# A nanobody at the helix and strand surface of ribosome-binding factor A

A phenylalanine on a helical stretch is the landmark of this site on ribosome-binding factor A, a bacterial protein from the Terrabacteria group. Around it lie a helix rich in charged side chains, a strand and two loop segments. The binder is a 113-residue nanobody, numbered sequentially along its chain.

Target sequence: MAYGKAHLEAQLKRALAEEIQALEDPRLFLLTVEAVRLSKDGSVLSVYVEAFREEEGALRALSRAERRLVAALARRVRMRRLPRLEFLPWRASPA

Starting nanobody: EVQLVESGGGVVQPGGSLRLSCVASRITLGSSPTAWYRQTPGNQRDWLATIRPSGSTYYADSVKGRFTVSRDNAKNTVYLQMNSLRPEDTALYYCRDMVYLYWGQGTLVTVSS

Backbone model:
Amino acid sequence: MAYGKAHLEAQLKRALAEEIQALEDPRLFLLTVEAVRLSKDGSVLSVYVEAFREEEGALRALSRAERRLVAALARRVRMRRLPRLEFLPWRASPA
Amino acid sequence: EVQLVESGGGVVQPGGSLRLSCVASRITLGSSPTAWYRQTPGNQRDWLATIRPSGSTYYADSVKGRFTVSRDNAKNTVYLQMNSLRPEDTALYYCRDMVYLYWGQGTLVTVSS
Repeated sequence: MAYGKAHLEAQLKRALAEEIQALEDPRLFLLTVEAVRLSKDGSVLSVYVEAFREEEGALRALSRAERRLVAALARRVRMRRLPRLEFLPWRASPA
Repeated sequence: EVQLVESGGGVVQPGGSLRLSCVASRITLGSSPTAWYRQTPGNQRDWLATIRPSGSTYYADSVKGRFTVSRDNAKNTVYLQMNSLRPEDTALYYCRDMVYLYWGQGTLVTVSS
């Protein structure tokens, strides 16, 4: 049901935003999670972020934290399968 | 639903001080980072300061040493103390929750002689 996917994405966005800040990584302090999109088969979660400075460093820090962030999501949100995380600048998201 | 309301703006002379307030409803400001931004006409919003749940604070170079962000958990309020104000600090000031991405309506600060 399309309604269920949008609700799941909202849960994932909130959980991920909270877990990113819980990392206490200074490179991520000004980063916000603007949107998330789960692929049809649930294998990839595209995470669109805005960083007010040092964007390249922030994206690298997120990528290094991927396994920790996926584990945190799995504890907080029921999912059919565990996705990979793809971190993208918000300005690169579809309109 | 979540609302953030800024207050404390006004007109002040150069060198003066103001304290801005950001009061939230339906979210606890101490559970996520709260940030202050400002905006002048025709420009993007500029980040100024952040206070984290731990109480740690961070500042943009342009305001470091002049502005202080703080939080009163009992009042669910975040403050921006602005000292040594300059004409270039004239702007609309906003607070923002960094997890839920809400903005307030803004409070106007005018620094002029």

Every structure and binding outcome here is a prediction, with no laboratory measurement behind it. In each round, a script makes one substitution in the best design so far, and the variant is compared with that design.

## The aromatic landmark and the CDR3 loop

Round 1 makes Tyr58Ile in the nanobody's CDR2, where the tyrosine rests against the target's landmark, Phe29. Computed binding is essentially unchanged. Isoleucine also packs on Phe29, suggesting that this contact needs no second ring.

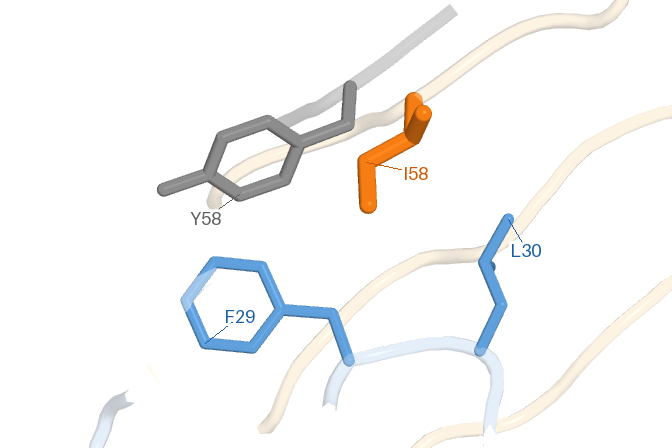
Tyr58Ile beside Phe29 and Leu30, with the old side chain gray, the new one orange and target residues blue. Here and below, any dashes link polar atoms that lie close in one sampled model; the discussion ignores those that don't recur across predictions.

In round 2, Val99Ile lengthens a CDR3 side chain that lies on Ala17 and Glu18 of the target helix. The substitution is predicted to be neutral. Isoleucine keeps both contacts and reaches the target's Gln21, to no evident advantage.

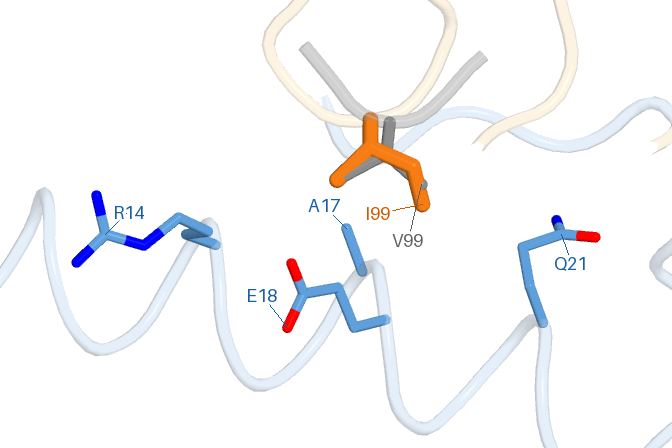
Val99Ile with the target's Arg14, Ala17, Glu18 and Gln21.

Arg96Phe, in round 3, removes a CDR3 salt bridge to Glu34 on the target strand. Predicted affinity holds steady. The ring settles against the target's Thr32, and this packing may offset the lost charge pair.

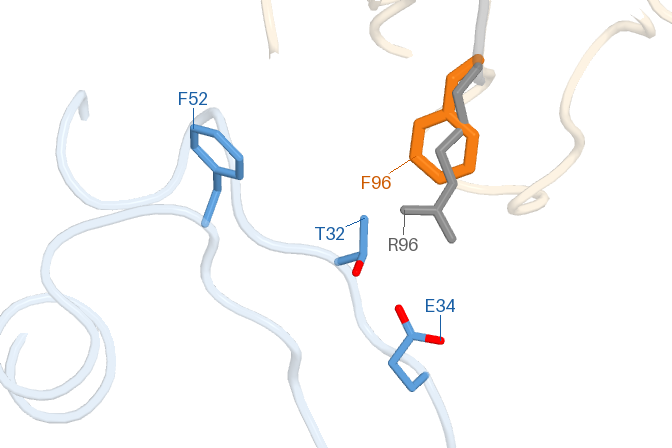
Arg96Phe with the target's Thr32, Glu34 and Phe52.

Round 4 tries Leu101Phe, replacing a CDR3 leucine that packs on the target's Thr32 and Glu34. Computed binding stays level. Phenylalanine instead meets Lys13, Arg14, Ala17 and Val33, apparently an even trade of one surface for another.

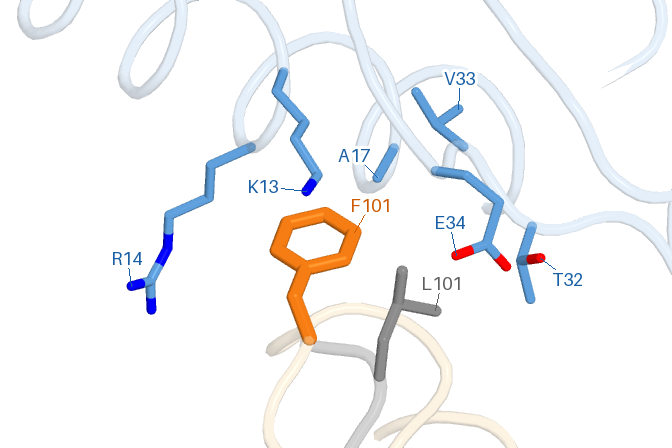
Leu101Phe with the target's Lys13, Arg14, Ala17, Thr32, Val33 and Glu34.

## CDR2 and the contacts along the helix

Round 5 brings Arg52Lys to CDR2. The arginine hydrogen-bonds to the target's Gln21, including its backbone, forms a salt bridge with Glu24 and packs on Phe29. The variant is expected to be a weaker binder. It cannot be placed reliably on the target, so its contacts are unknown, but positive charge alone seems insufficient here.

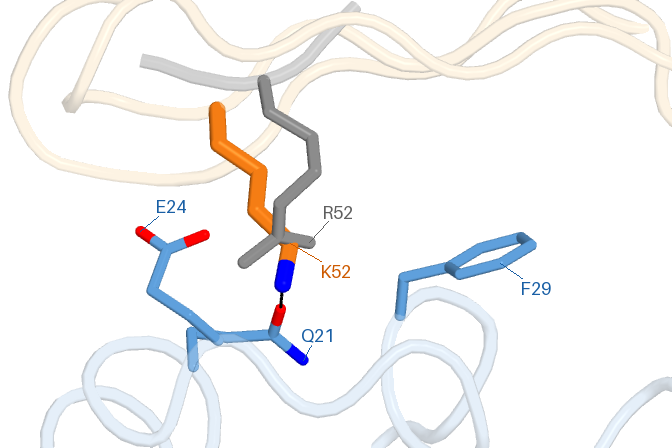
Arg52Lys with the target's Gln21, Glu24 and Phe29.

Tyr100Phe, in round 6, takes the hydroxyl from a CDR3 ring lying against the target's Arg14. The predicted effect is neutral. Phenylalanine preserves that packing, so the ring probably supplies most of what matters in this pose.

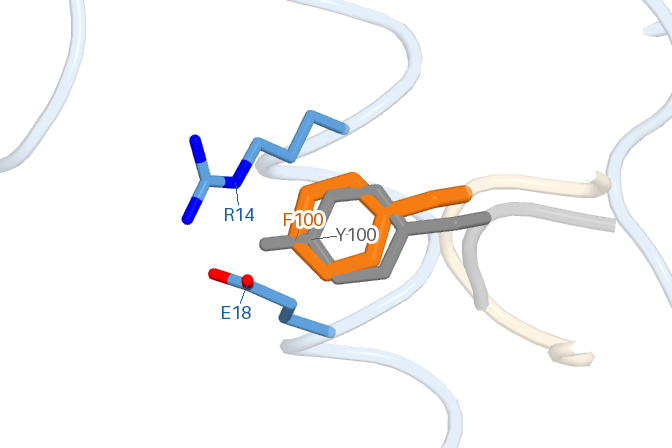
Tyr100Phe with the target's Arg14 and Glu18.

Round 7 makes the same chemical change with Tyr58Phe, next to the target's Phe29. Predicted affinity is about the same. The contact survives, and as with isoleucine, the hydroxyl appears dispensable.

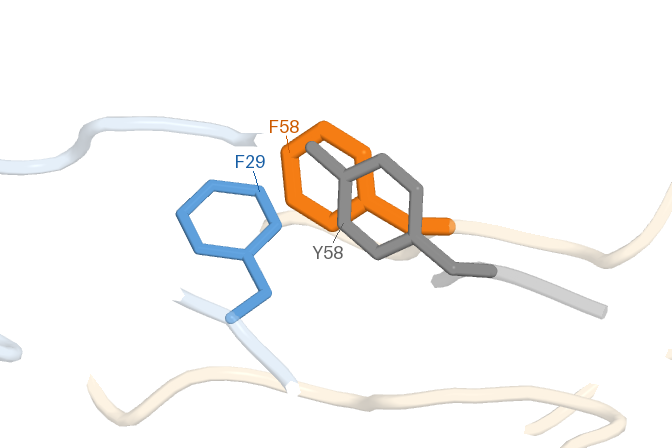
Tyr58Phe with the target's Phe29.

In round 8, Arg52Asn puts a short amide in place of the arginine that spans the target's Gln21, Glu24 and Phe29. Computed binding goes down. No dependable pose emerges, and asparagine may be unable to replace either the arginine's reach or its packing.

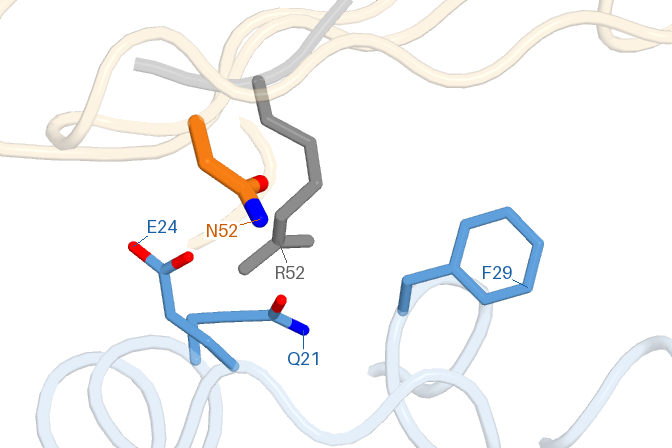
Arg52Asn with the target's Gln21, Glu24 and Phe29.

Round 9 tests Arg52Thr against the same three target residues. Computed binding is about unchanged, and the starting nanobody remains the best design so far. Threonine keeps only the Phe29 contact. Elsewhere, the binder's Val99 reaches Gln21 and Tyr100 hydrogen-bonds to Glu18, while Arg96 loses its salt bridge. This rearrangement may compensate, and it suggests that the arginine's polar network is replaceable, though not by just any residue.

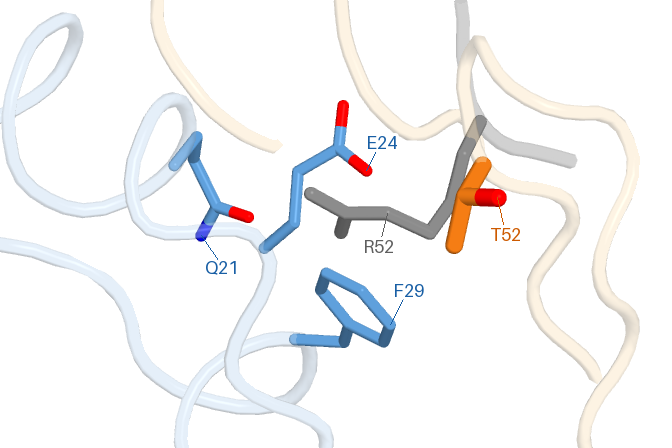
Arg52Thr with the target's Gln21, Glu24 and Phe29.

## CDR3 between helix and strand

Leu101Asp, in round 10, introduces a negative charge where leucine touches the target's Thr32 and Glu34. Predicted affinity is higher, and this becomes the best design so far. Aspartate leaves the strand contacts and forms a salt bridge with Lys13 on the helix, a likely source of the gain.

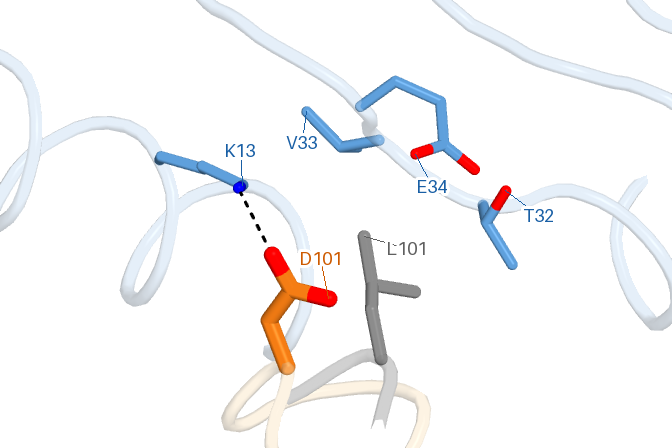
Leu101Asp with the target's Lys13, Thr32, Val33 and Glu34.

Round 11 adds another acid with Val99Glu, where valine covers the target's Ala17 and Glu18. Computed binding goes down sharply. The pose is uncertain, but a carboxylate here would plausibly be repelled by Glu18 and poorly solvated against Ala17.

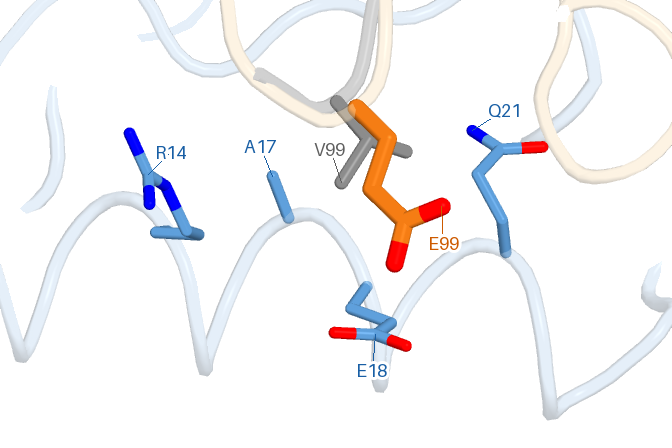
Val99Glu, laid onto the earlier design's pose, with the target's Arg14, Ala17, Glu18 and Gln21.

In round 12, Asp101Gln exchanges the partner of the target's Lys13 for a neutral amide. The substitution is predicted to be deleterious. Glutamine only grazes Lys13, Ala17 and Val33, seemingly offering neither aspartate's charge pairing nor the packing of leucine or phenylalanine.

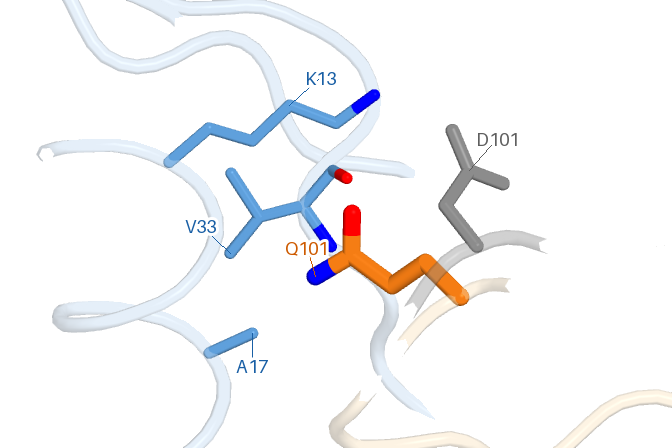
Asp101Gln with the target's Lys13, Ala17 and Val33.

Round 13 replaces the valine over the target's Ala17 and Glu18 through Val99Leu. Computed binding goes up, and Val99Leu/Leu101Asp is now the best design so far. Leucine extends its packing to Gln21. The binder's Ser31 gains a backbone hydrogen bond to Gln21, Met98 meets Phe52 and Tyr100 meets Glu18, while Pro33 loses its Gln21 contact and Arg52 loses a hydrogen bond to that residue. Isoleucine reached Gln21 earlier without a predicted benefit, so leucine's shape and the wider adjustment may matter more than that one contact.

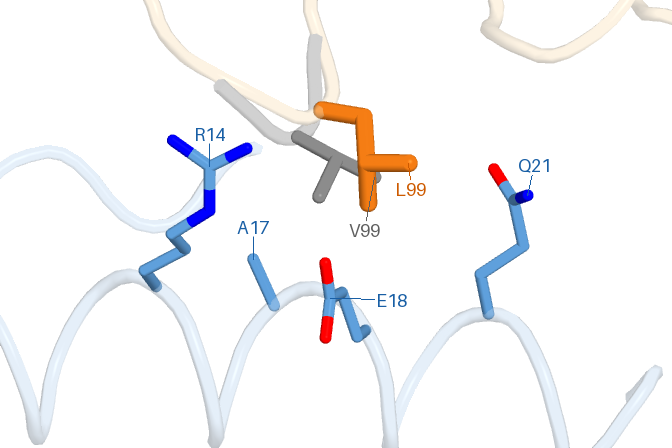
Val99Leu with the target's Arg14, Ala17, Glu18 and Gln21.

## The flanking loops and the strand

Tyr58Gly, in round 14, deletes a side chain that now leans on the target's Leu30. Predicted affinity is far lower. No convincing pose is found. Since isoleucine and phenylalanine were tolerated, the likely causes are lost hydrophobic bulk and a floppier backbone.

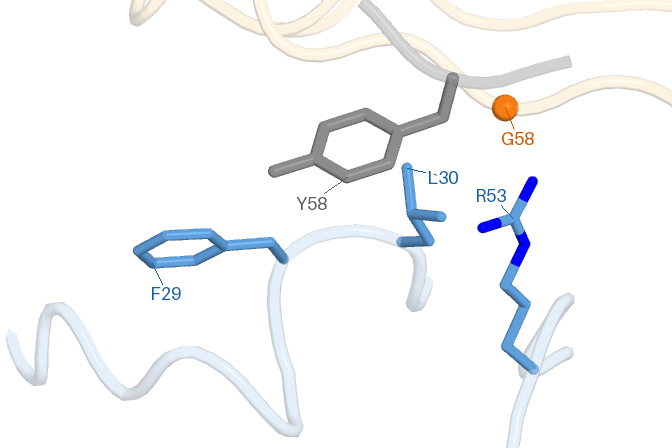
Tyr58Gly with the target's Phe29, Leu30 and Arg53.

Round 15 makes Ser31Asn in CDR1, where serine has a backbone hydrogen bond with the target's Gln21. The change is predicted to be neutral. Asparagine retains the bond, as might be expected of a main-chain interaction.

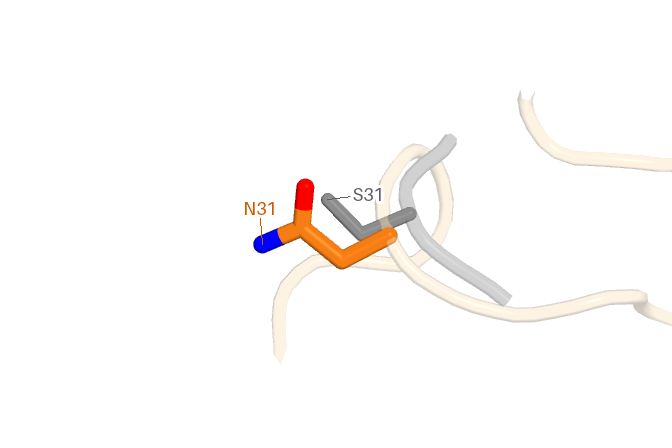
Ser31Asn, with no target residue close enough to be drawn.

In round 16, Arg96Lys swaps one cation for another opposite the target's Glu34. The variant is expected to be a much weaker binder. Yet lysine keeps the salt bridge, and the binder's Met98 gains packing on Leu30. These contacts do not explain the drop, particularly as phenylalanine was tolerated here in the starting design.

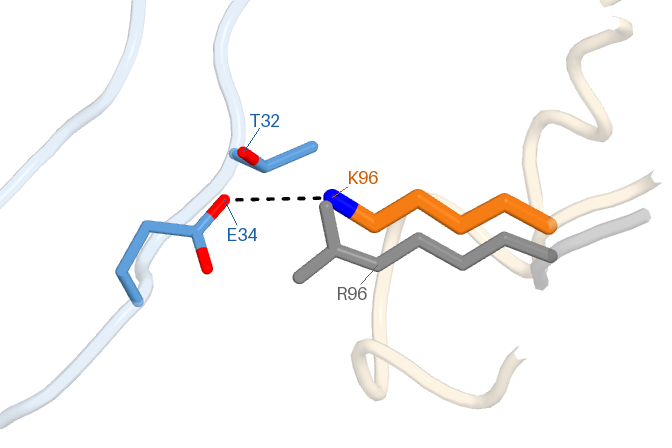
Arg96Lys with the target's Thr32 and Glu34.

## The helix face and its neighbours

Round 17 applies Asp101Leu, giving up the salt bridge with the target's Lys13 and restoring the original residue. Predicted affinity is higher, making this the best design so far, with only Val99Leu retained. Leucine again packs on Thr32 and Glu34. The preference of round 10 has reversed, and the only difference in background is position 99. Perhaps Leu99 seats the loop so that strand packing is worth more than the charge pair.

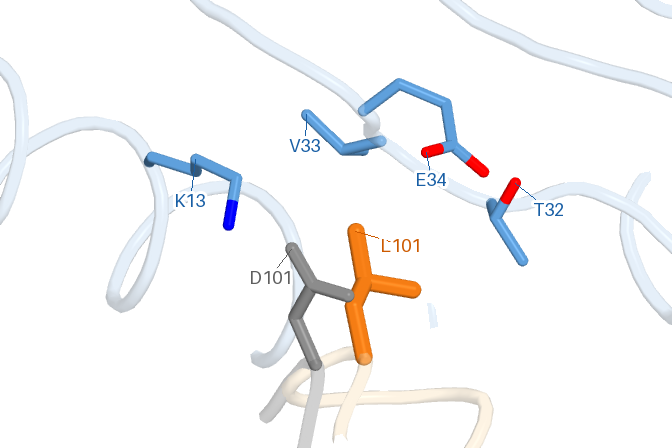
Asp101Leu with the target's Lys13, Thr32, Val33 and Glu34.

Leu99Lys, in round 18, places a positive charge where leucine covers the target's Ala17, Glu18 and Gln21. Computed binding goes down steeply. The model yields no trustworthy pose, despite the apparent chance to pair with Glu18. With both charges disfavored, this patch probably wants a nonpolar cover.

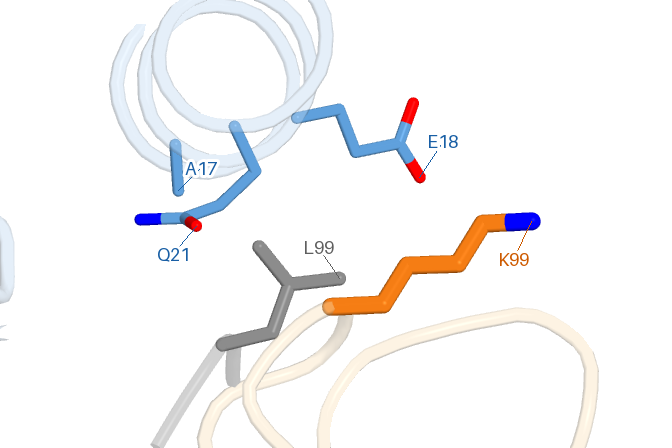
Leu99Lys with the target's Ala17, Glu18 and Gln21.

Round 19 makes Ser32Val at a CDR1 position that just brushes the target's Gln21. The substitution is predicted to be beneficial and is kept. Valine's contact is equally faint, so the contacts leave the gain unexplained, although a branched side chain might steady the loop.

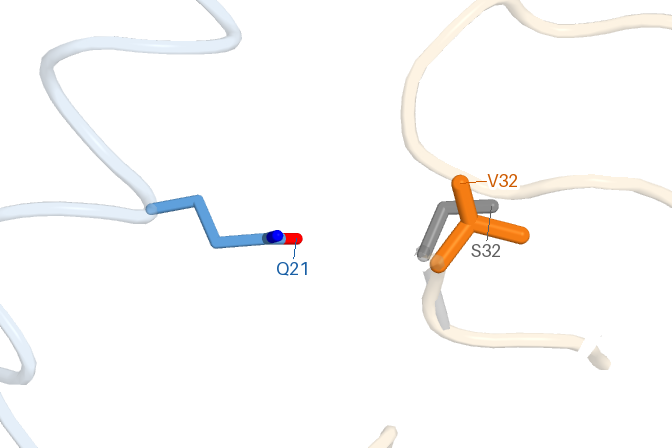
Ser32Val with the target's Gln21.

## The whole interface

The best design overall carries Ser32Val/Val99Leu. Its interface is modelled with confidence, and it is expected to be a much stronger binder than the starting nanobody.

Final nanobody: EVQLVESGGGVVQPGGSLRLSCVASRITLGSVPTAWYRQTPGNQRDWLATIRPSGSTYYADSVKGRFTVSRDNAKNTVYLQMNSLRPEDTALYYCRDMLYLYWGQGTLVTVSS

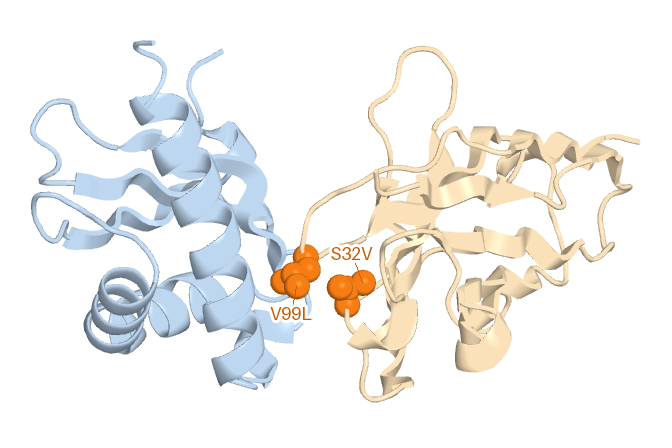
The final complex, with the target pale blue, the binder pale orange and the side chains that differ from the start as orange spheres.

The predictions favor a binder that covers the target helix with a nonpolar side chain, preferably leucine at position 99, over Ala17, Glu18 and Gln21. Beside it, an aromatic ring at 100 lies on Arg14, and the final design's tyrosine also hydrogen-bonds to Glu18. On the strand, Arg96 pairs with Glu34 and Leu101 packs on Thr32 and Glu34. Aspartate at 101 is favored with Val99 but not with Leu99, so these positions are best judged together.

Around the target's Phe29 and Leu30, the predictions favor hydrophobic bulk at binder position 58, and arginine or threonine at 52. The binder's Tyr37, Trp47 and Met98 meet the target's Phe52, though none was varied. In CDR1, position 31 contributes a backbone hydrogen bond, and valine is preferred to serine at 32.

The choices to avoid, on these predictions, are either charge at 99, glycine at 58, glutamine at 101, asparagine at 52, and lysine in place of arginine at 52 or 96.